# A minibinder against a Glutamicibacter DUF4262 domain-containing protein

Target sequence: MSFEQVRHSMNERIKKYGFTIQYVEAEETSECFAYTIGLTDFGQPEFCVRGMTMEDSGIILNGVATDILHRGDFYAAGHTAAWKGNRILYFARMRGARNYALGVYSRYGSRARVLEIHLMPEGFPAACGGFHPTQN

Starting binder, 76 residues: MKKERTIIIRGPYETEDGEIKNVEVRFDLEDNFLYISLYVEKKPGEPYEQVGEIEKRPIKNNTKEYKKAIAWLFLP

This is the structural model for those sequences.
């Protein structure tokens, strides 16, 4: 296996499935993140998650990308989506995305848009910004 | 021998038999050299195995050149 084969495989997976996922770790800081590449071809943003395991990142990113490509879902900054375990995904503009999603910007340049996905803690209310003391 | 920066990029790779395994590309910046190595997942939960030789490239030791070298992997 060679680096050329890795790049080819990535491109073939984008053709076949519409996207692929890159998992990134900076070993000296133990920082990790993951992002999609390919959704831009469909006029959609790419998505990034930070601070999660490779497994959990993959579950979230595959789920969101599949919903977009197969159900026609659309997400923008400030949106929420239901997630398993009575949890919520929150979508935000990702400041400094060019420093994280290198593969997206290498492929798409200025066409790229990247949203960050936050998996909110259990019990986080679905409506952000609302305080309703009479509702408990 | 002191590593200054290490970035590890992983992604799925589909074998000829249709199995999906993970591939890992490591970028180690040390002094003015970039070391690029490739590892393949053989079995779930086990350490990845290095494949091929480690590539050594001279590189200016700055963030712009480092990102440029990593971005090369993603060119179409």
């Amino acid at each position: 296996m060679s680096f050329e084969q890795v790049r080819h495989s990535m491109n073939e997976r984008i053709k076949k499935y519409g996207f692929t996922i890159q998992y990134v770790e900076a070993e000296e800081t133990s920082e990790c993140f993951a992002y999609t590449i390919g959704l831009t071809d469909f006029g959609q943003p790419e998505f990034c998650v930070r601070g999660m395991t490779m497994e959990d990142s993959g579950i979230i990113l595959n789920g969101v990308a599949t919903d977009i490509l197969h159900r026609g879902d659309f997400y923008a900054a400030g949106h929420t989506a239901a997630w398993k375990g009575n949890r919520i995904l929150y979508f935000a503009r990702m400041r400094g995305a060019r420093n994280y999603a290198l593969g997206v910007y290498s492929r798409y340049g200025s066409r790229a848009r990247v949203l960050e996905i936050h998996l909110m803690p259990e019990g986080f209310p679905a409506a952000c910004g609302g305080f309703h003391p009479t509702q408990n | 021998m002191k590593k200054e920066r290490t970035i590890i990029i992983r992604g799925p790779y589909e074998t000829e038999d249709g199995e999906i395994k993970n591939v890992e590309v490591r970028f180690d910046l040390e002094d003015n050299f970039l070391y690029i190595s490739l590892y393949v997942e053989k079995k779930p939960g086990e350490p990845y195995e290095q494949v091929g030789e480690i590539e050594k490239r001279p590189i200016k030791n700055n963030t712009k050149e480092y990102k440029k070298a990593i971005a090369w992997l993603f060119l179409p």

The site comprised the target's N-terminal helix, an exposed strand from Thr20 to Ala26 with the glutamates following it, Met54, and a helical patch around Leu102 and Ser106. The binder's first strand paired with the target strand, its second and third strands covered Met1, Phe3 and Val6, and its helix reached the helical patch. Every structure and statement about binding here comes from computation, not experiment.

## The paired strand

Round 1 made R10W, and computed binding went down. Binder Arg10 had paired its backbone with target Tyr23, formed a salt bridge with Glu25 and rested against Met54. Tryptophan gave these up to lie against target Val6 and Gln22, apparently a poor exchange.

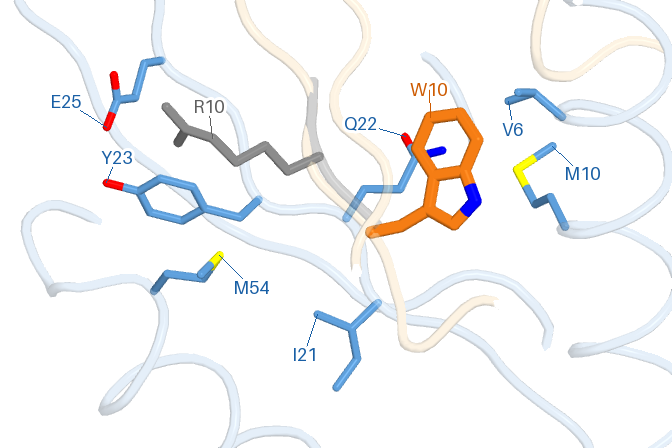
R10W beside target Gln22, Tyr23, Glu25 and Met54, with the old side chain gray, the new one orange and target residues blue. Dashes in these pictures mark polar contacts in a single prediction; some don't hold up in repeat predictions, and the text doesn't count them.

Round 2 combined T6N and R10L, for a large predicted loss. The first strand slipped along its partner: binder position 6 paired with target Glu25 instead of Glu27, and position 10 with Ile21 instead of Tyr23. The salt bridge and binder Ile8's backbone pairing disappeared. The shifted register probably accounted for the loss, though neither change could be blamed alone.

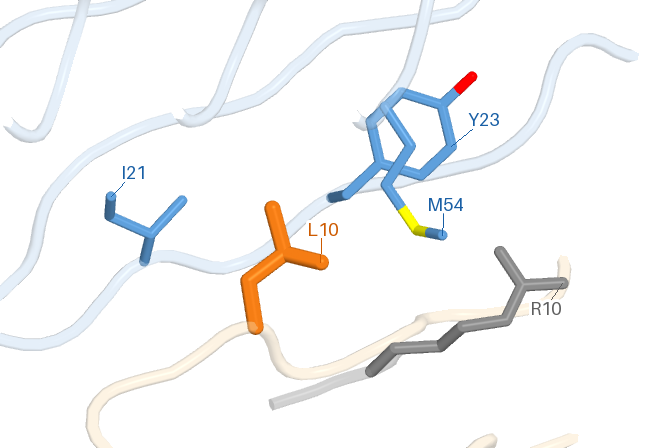
R10L with target Ile21, Tyr23 and Met54, the old binder superimposed on the new pose.

In round 3, G11Q made the modelled interaction stronger. Binder Gly11 had only grazed target Ile21 and Tyr23. Glutamine hydrogen-bonded to the backbone of target Val6 and to Gln22, while binder Val25 gained contact with Val6. Its neutral amide, both donor and acceptor, seemed well suited to linking the target's helix and strand. G11Q was carried forward.

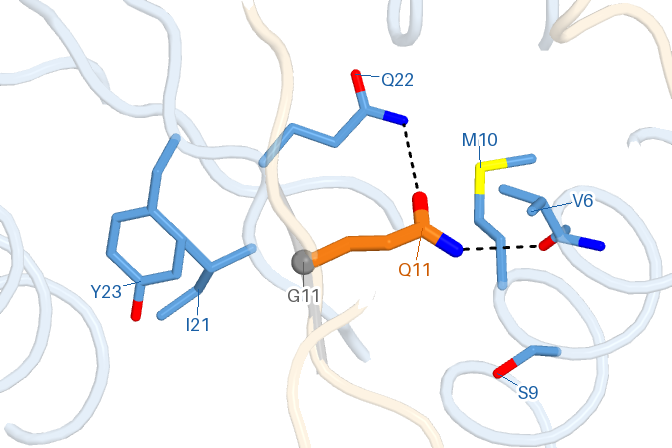
G11Q among target Val6, Ile21, Gln22 and Tyr23.

## The first two strands and the helix

Round 4 paired Y13W with N22W and left predicted binding about level with the best design so far. Binder Trp13 met target Met1 as tyrosine had, and Trp22 settled against target Tyr23 and Met54, where asparagine had hardly reached. The added aromatic contact brought no net benefit, and neither change was kept.

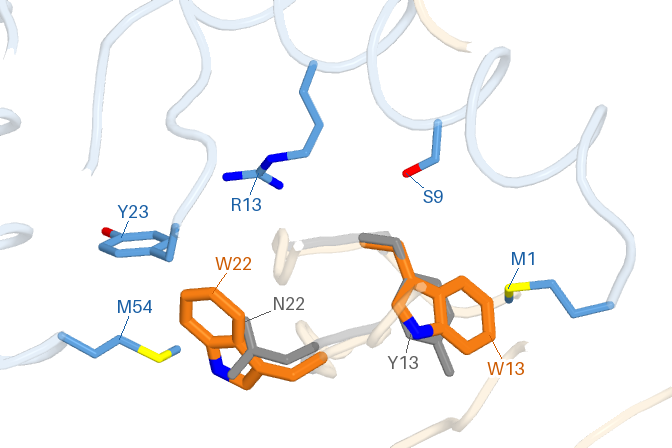
Y13W and N22W near target Met1, Tyr23 and Met54.

With F74R in round 5, computed binding held steady. Binder Phe74 had leaned on target Gln22; arginine instead lay against Ser106 and hydrogen-bonded to it, while binder Ala71 lost its own bond to that serine. The trade appeared roughly even, and phenylalanine stayed.

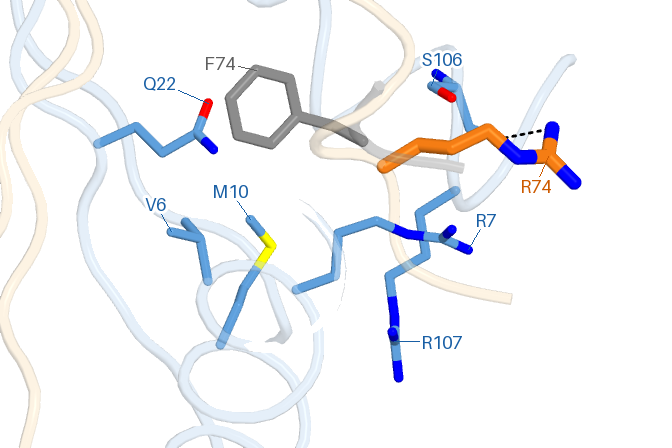
F74R with target Gln22 and Ser106.

Round 6 tested Q11D, and predicted binding was much weaker. Aspartate retained a hydrogen bond to target Gln22 and added a salt bridge with Arg13, but lost the bond to Val6's backbone. A carboxylate cannot donate to a backbone carbonyl, and removing water from its charge may have cost more than the salt bridge repaid.

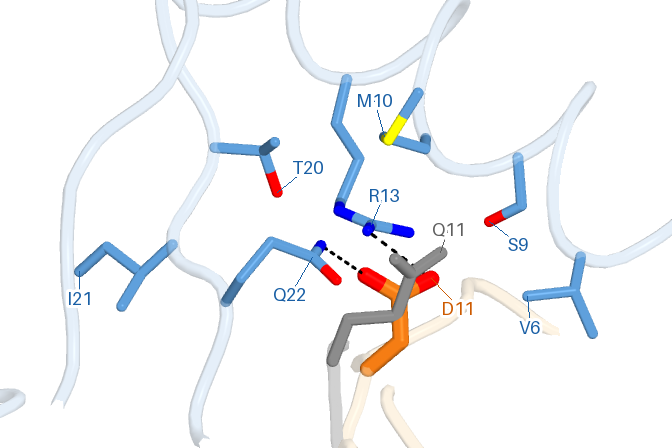
Q11D among target Val6, Arg13 and Gln22.

R10G and L38V, made together in round 7, were predicted to destabilize the complex. Glycine, a poor strand former, lost Arg10's contacts with target Tyr23, Glu25 and Met54. Binder Val38 still met target Met1, Phe3 and Val6 but no longer reached Ser2. Position 10 looked the likelier cause, although the changes were not separated.

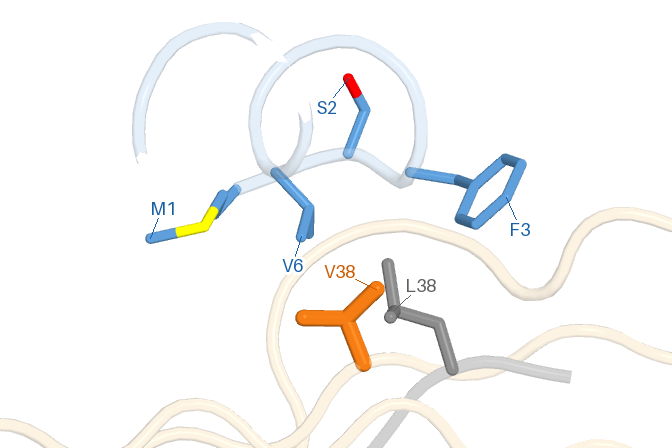
L38V against target Met1, Ser2, Phe3 and Val6.

Round 8 tried R10M, and the modelled interaction got weaker. The binder's methionine preserved the backbone pairing with target Tyr23 and lay against Tyr23 and Met54, but made no contact with Glu25. This suggested that position 10 needed to engage Glu25 as well as hold the strand.

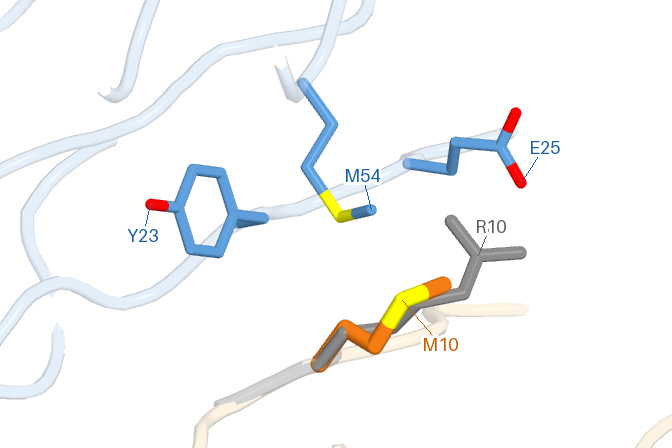
R10M beside target Tyr23, Glu25 and Met54.

## Around the target's N-terminal helix

Round 9 introduced S37W, with no appreciable change in computed binding. Binder Ser37 had no consistent contact with the target, and even tryptophan merely brushed target Phe3. The position probably pointed away from the interface, and serine stayed.

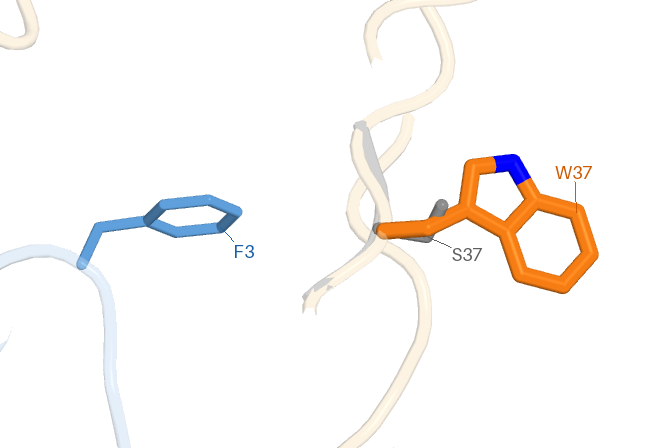
S37W near target Phe3.

V51F, in round 10, gave neither a predicted gain nor a loss and was set aside. Both side chains in this binder loop touched target Met1, so the larger ring found no new partner.

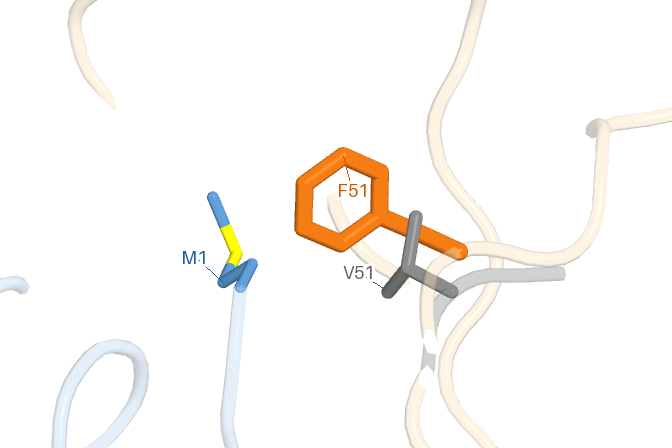
V51F beside target Met1.

Round 11 joined V25I with L38F, and the modelled interaction stayed much the same. Binder Ile25 held target Val6 but lost Phe3, which binder Phe27 picked up. Phe38 covered the same stretch of the target as leucine had. This hydrophobic face seemed to tolerate extra bulk without rewarding it, and the pair was dropped.

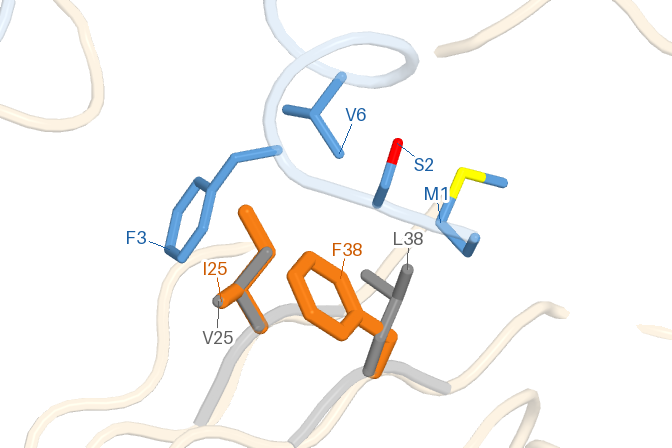
V25I and L38F against target Met1, Ser2, Phe3 and Val6.

After V40I and A71N in round 12, predicted binding was essentially unchanged. Binder Ile40 touched target Met1 as valine had. Asn71 lost alanine's backbone hydrogen bond to target Ser106, while a salt bridge appeared between binder Arg5 and target Glu28. These shifts may have offset each other, and neither change was retained.

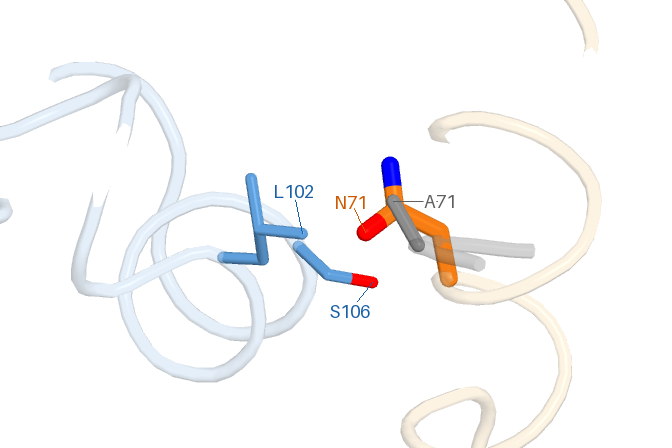
A71N near target Leu102 and Ser106.

Round 13 made L73I, which left computed binding about where it was. Binder Leu73's backbone hydrogen bond to target Arg7 gave way to isoleucine contact with Phe3, seemingly another even trade. Leucine remained.

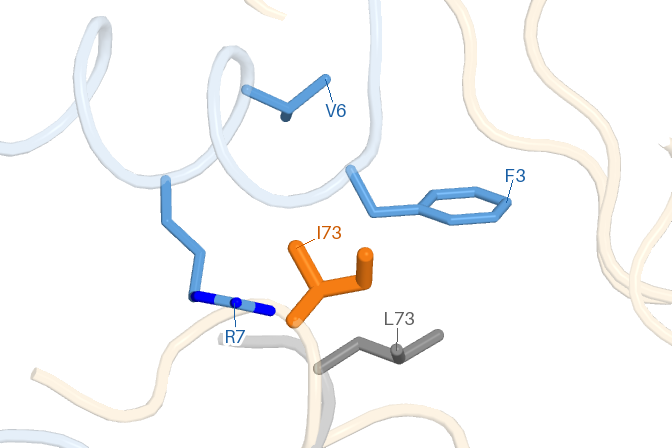
L73I with target Phe3, Val6 and Arg7.

## Along the strand edge and across to the helix

In round 14, Q11K caused a large predicted loss. Glutamine had linked target Val6 and Gln22, but with lysine the binder could not be placed reliably, leaving no contacts to interpret. Together with Q11D, this suggested that the site disfavored either charge.

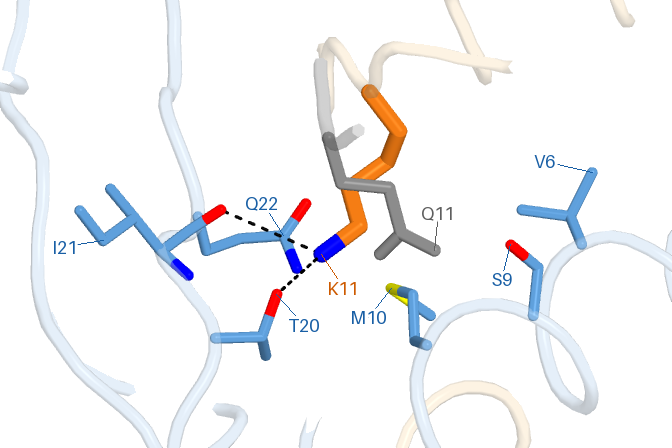
Q11K with target Val6, Met10 and Gln22.

Round 15 combined R10Y and V25I, and computed binding went up. Binder Tyr10 kept the backbone pairing with target Tyr23 and replaced the salt bridge with packing across Tyr23, Glu25 and Met54. Ile25 covered target Phe3 and Val6 as valine had, and binder Arg5 gained a salt bridge with target Glu28. The ring's broad contact plausibly helped, but neither change was tested alone. Both were carried forward.

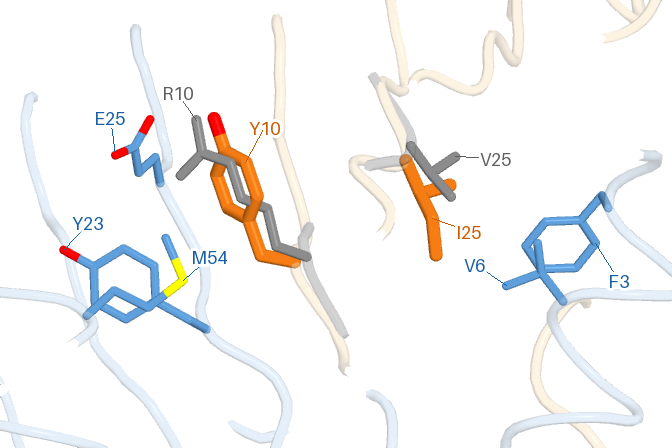
R10Y and V25I with target Phe3, Val6, Tyr23, Glu25 and Met54.

Round 16 made I7V and Y10R, and predicted binding matched the best design so far fairly closely. Binder Val7 lost isoleucine's contact with target Ala26, while Arg10 restored the Glu25 salt bridge and kept the Tyr23 pairing. Arginine thus still looked viable, a caution against crediting the previous gain to tyrosine alone. Neither change was adopted.

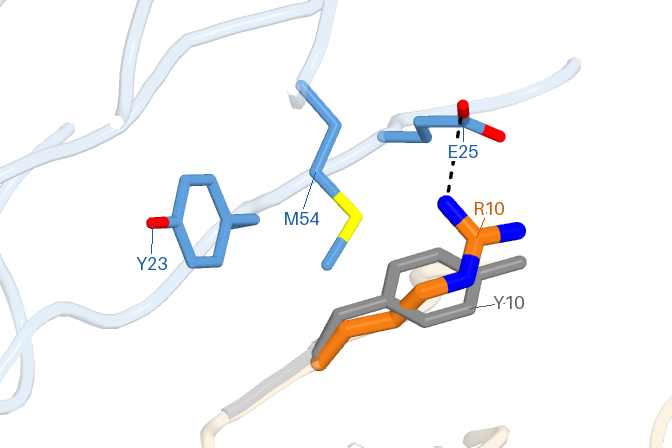
Y10R beside target Tyr23, Glu25 and Met54.

With F74I in round 17, the modelled interaction got weaker. Binder Phe74 had by then rested on target Phe3 and Met10, whereas isoleucine made only glancing contacts. Hydrogen bonds from binder Lys67 and Leu75 to target Asn99 and Ser106 also vanished. Since arginine had been tolerated earlier, reach probably mattered more here than hydrophobicity.

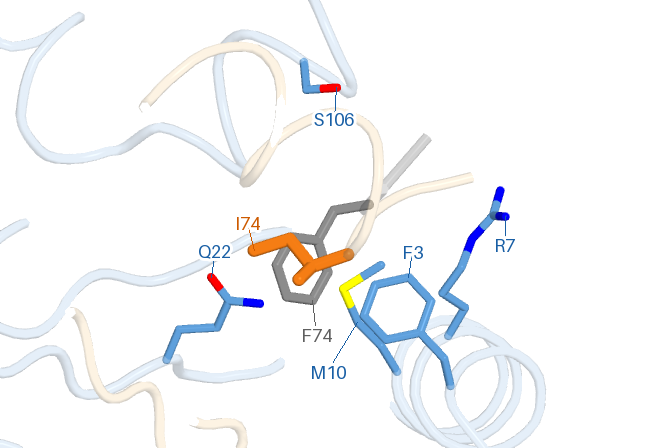
F74I among target Phe3, Arg7, Met10, Gln22 and Ser106.

## The assembled interface

The best design overall came from round 15 and carried R10Y, G11Q and V25I. Its predicted binding was much stronger than the starting design's, and its interface was modelled with confidence.

Final binder: MKKERTIIIYQPYETEDGEIKNVEIRFDLEDNFLYISLYVEKKPGEPYEQVGEIEKRPIKNNTKEYKKAIAWLFLP

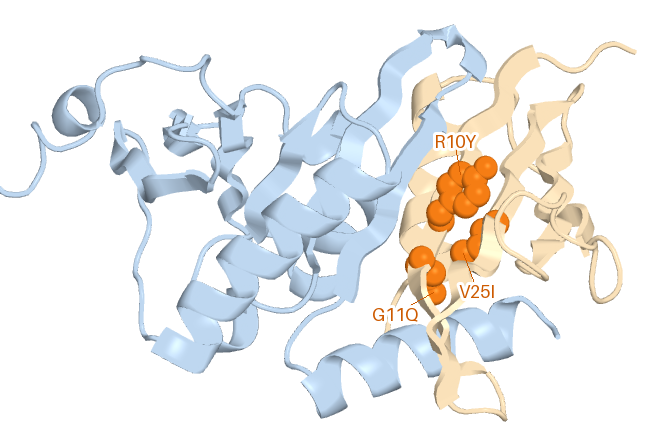
The final complex, with the target pale blue, the binder pale orange and side chains differing from the start as orange spheres.

## What this target wants

The predictions favored a binder strand held in register, with positions 6, 8 and 10 paired to target Glu27, Glu25 and Tyr23. Position 10 did best with tyrosine or arginine, which preserved that pairing and reached both Glu25 and Met54. Position 11 favored glutamine, a neutral link between target Val6 and Gln22.

Hydrophobic residues at binder positions 23, 25, 38, 40 and 51 covered target Met1, Phe3 and Val6, with no clear predicted benefit from enlargement alone. Position 74 favored a long-reaching side chain such as phenylalanine or arginine.

The predictions argued against charge at position 11, a short branched residue at 74, and any choice at position 10 that abandoned target Glu25 or disturbed the strand pairing.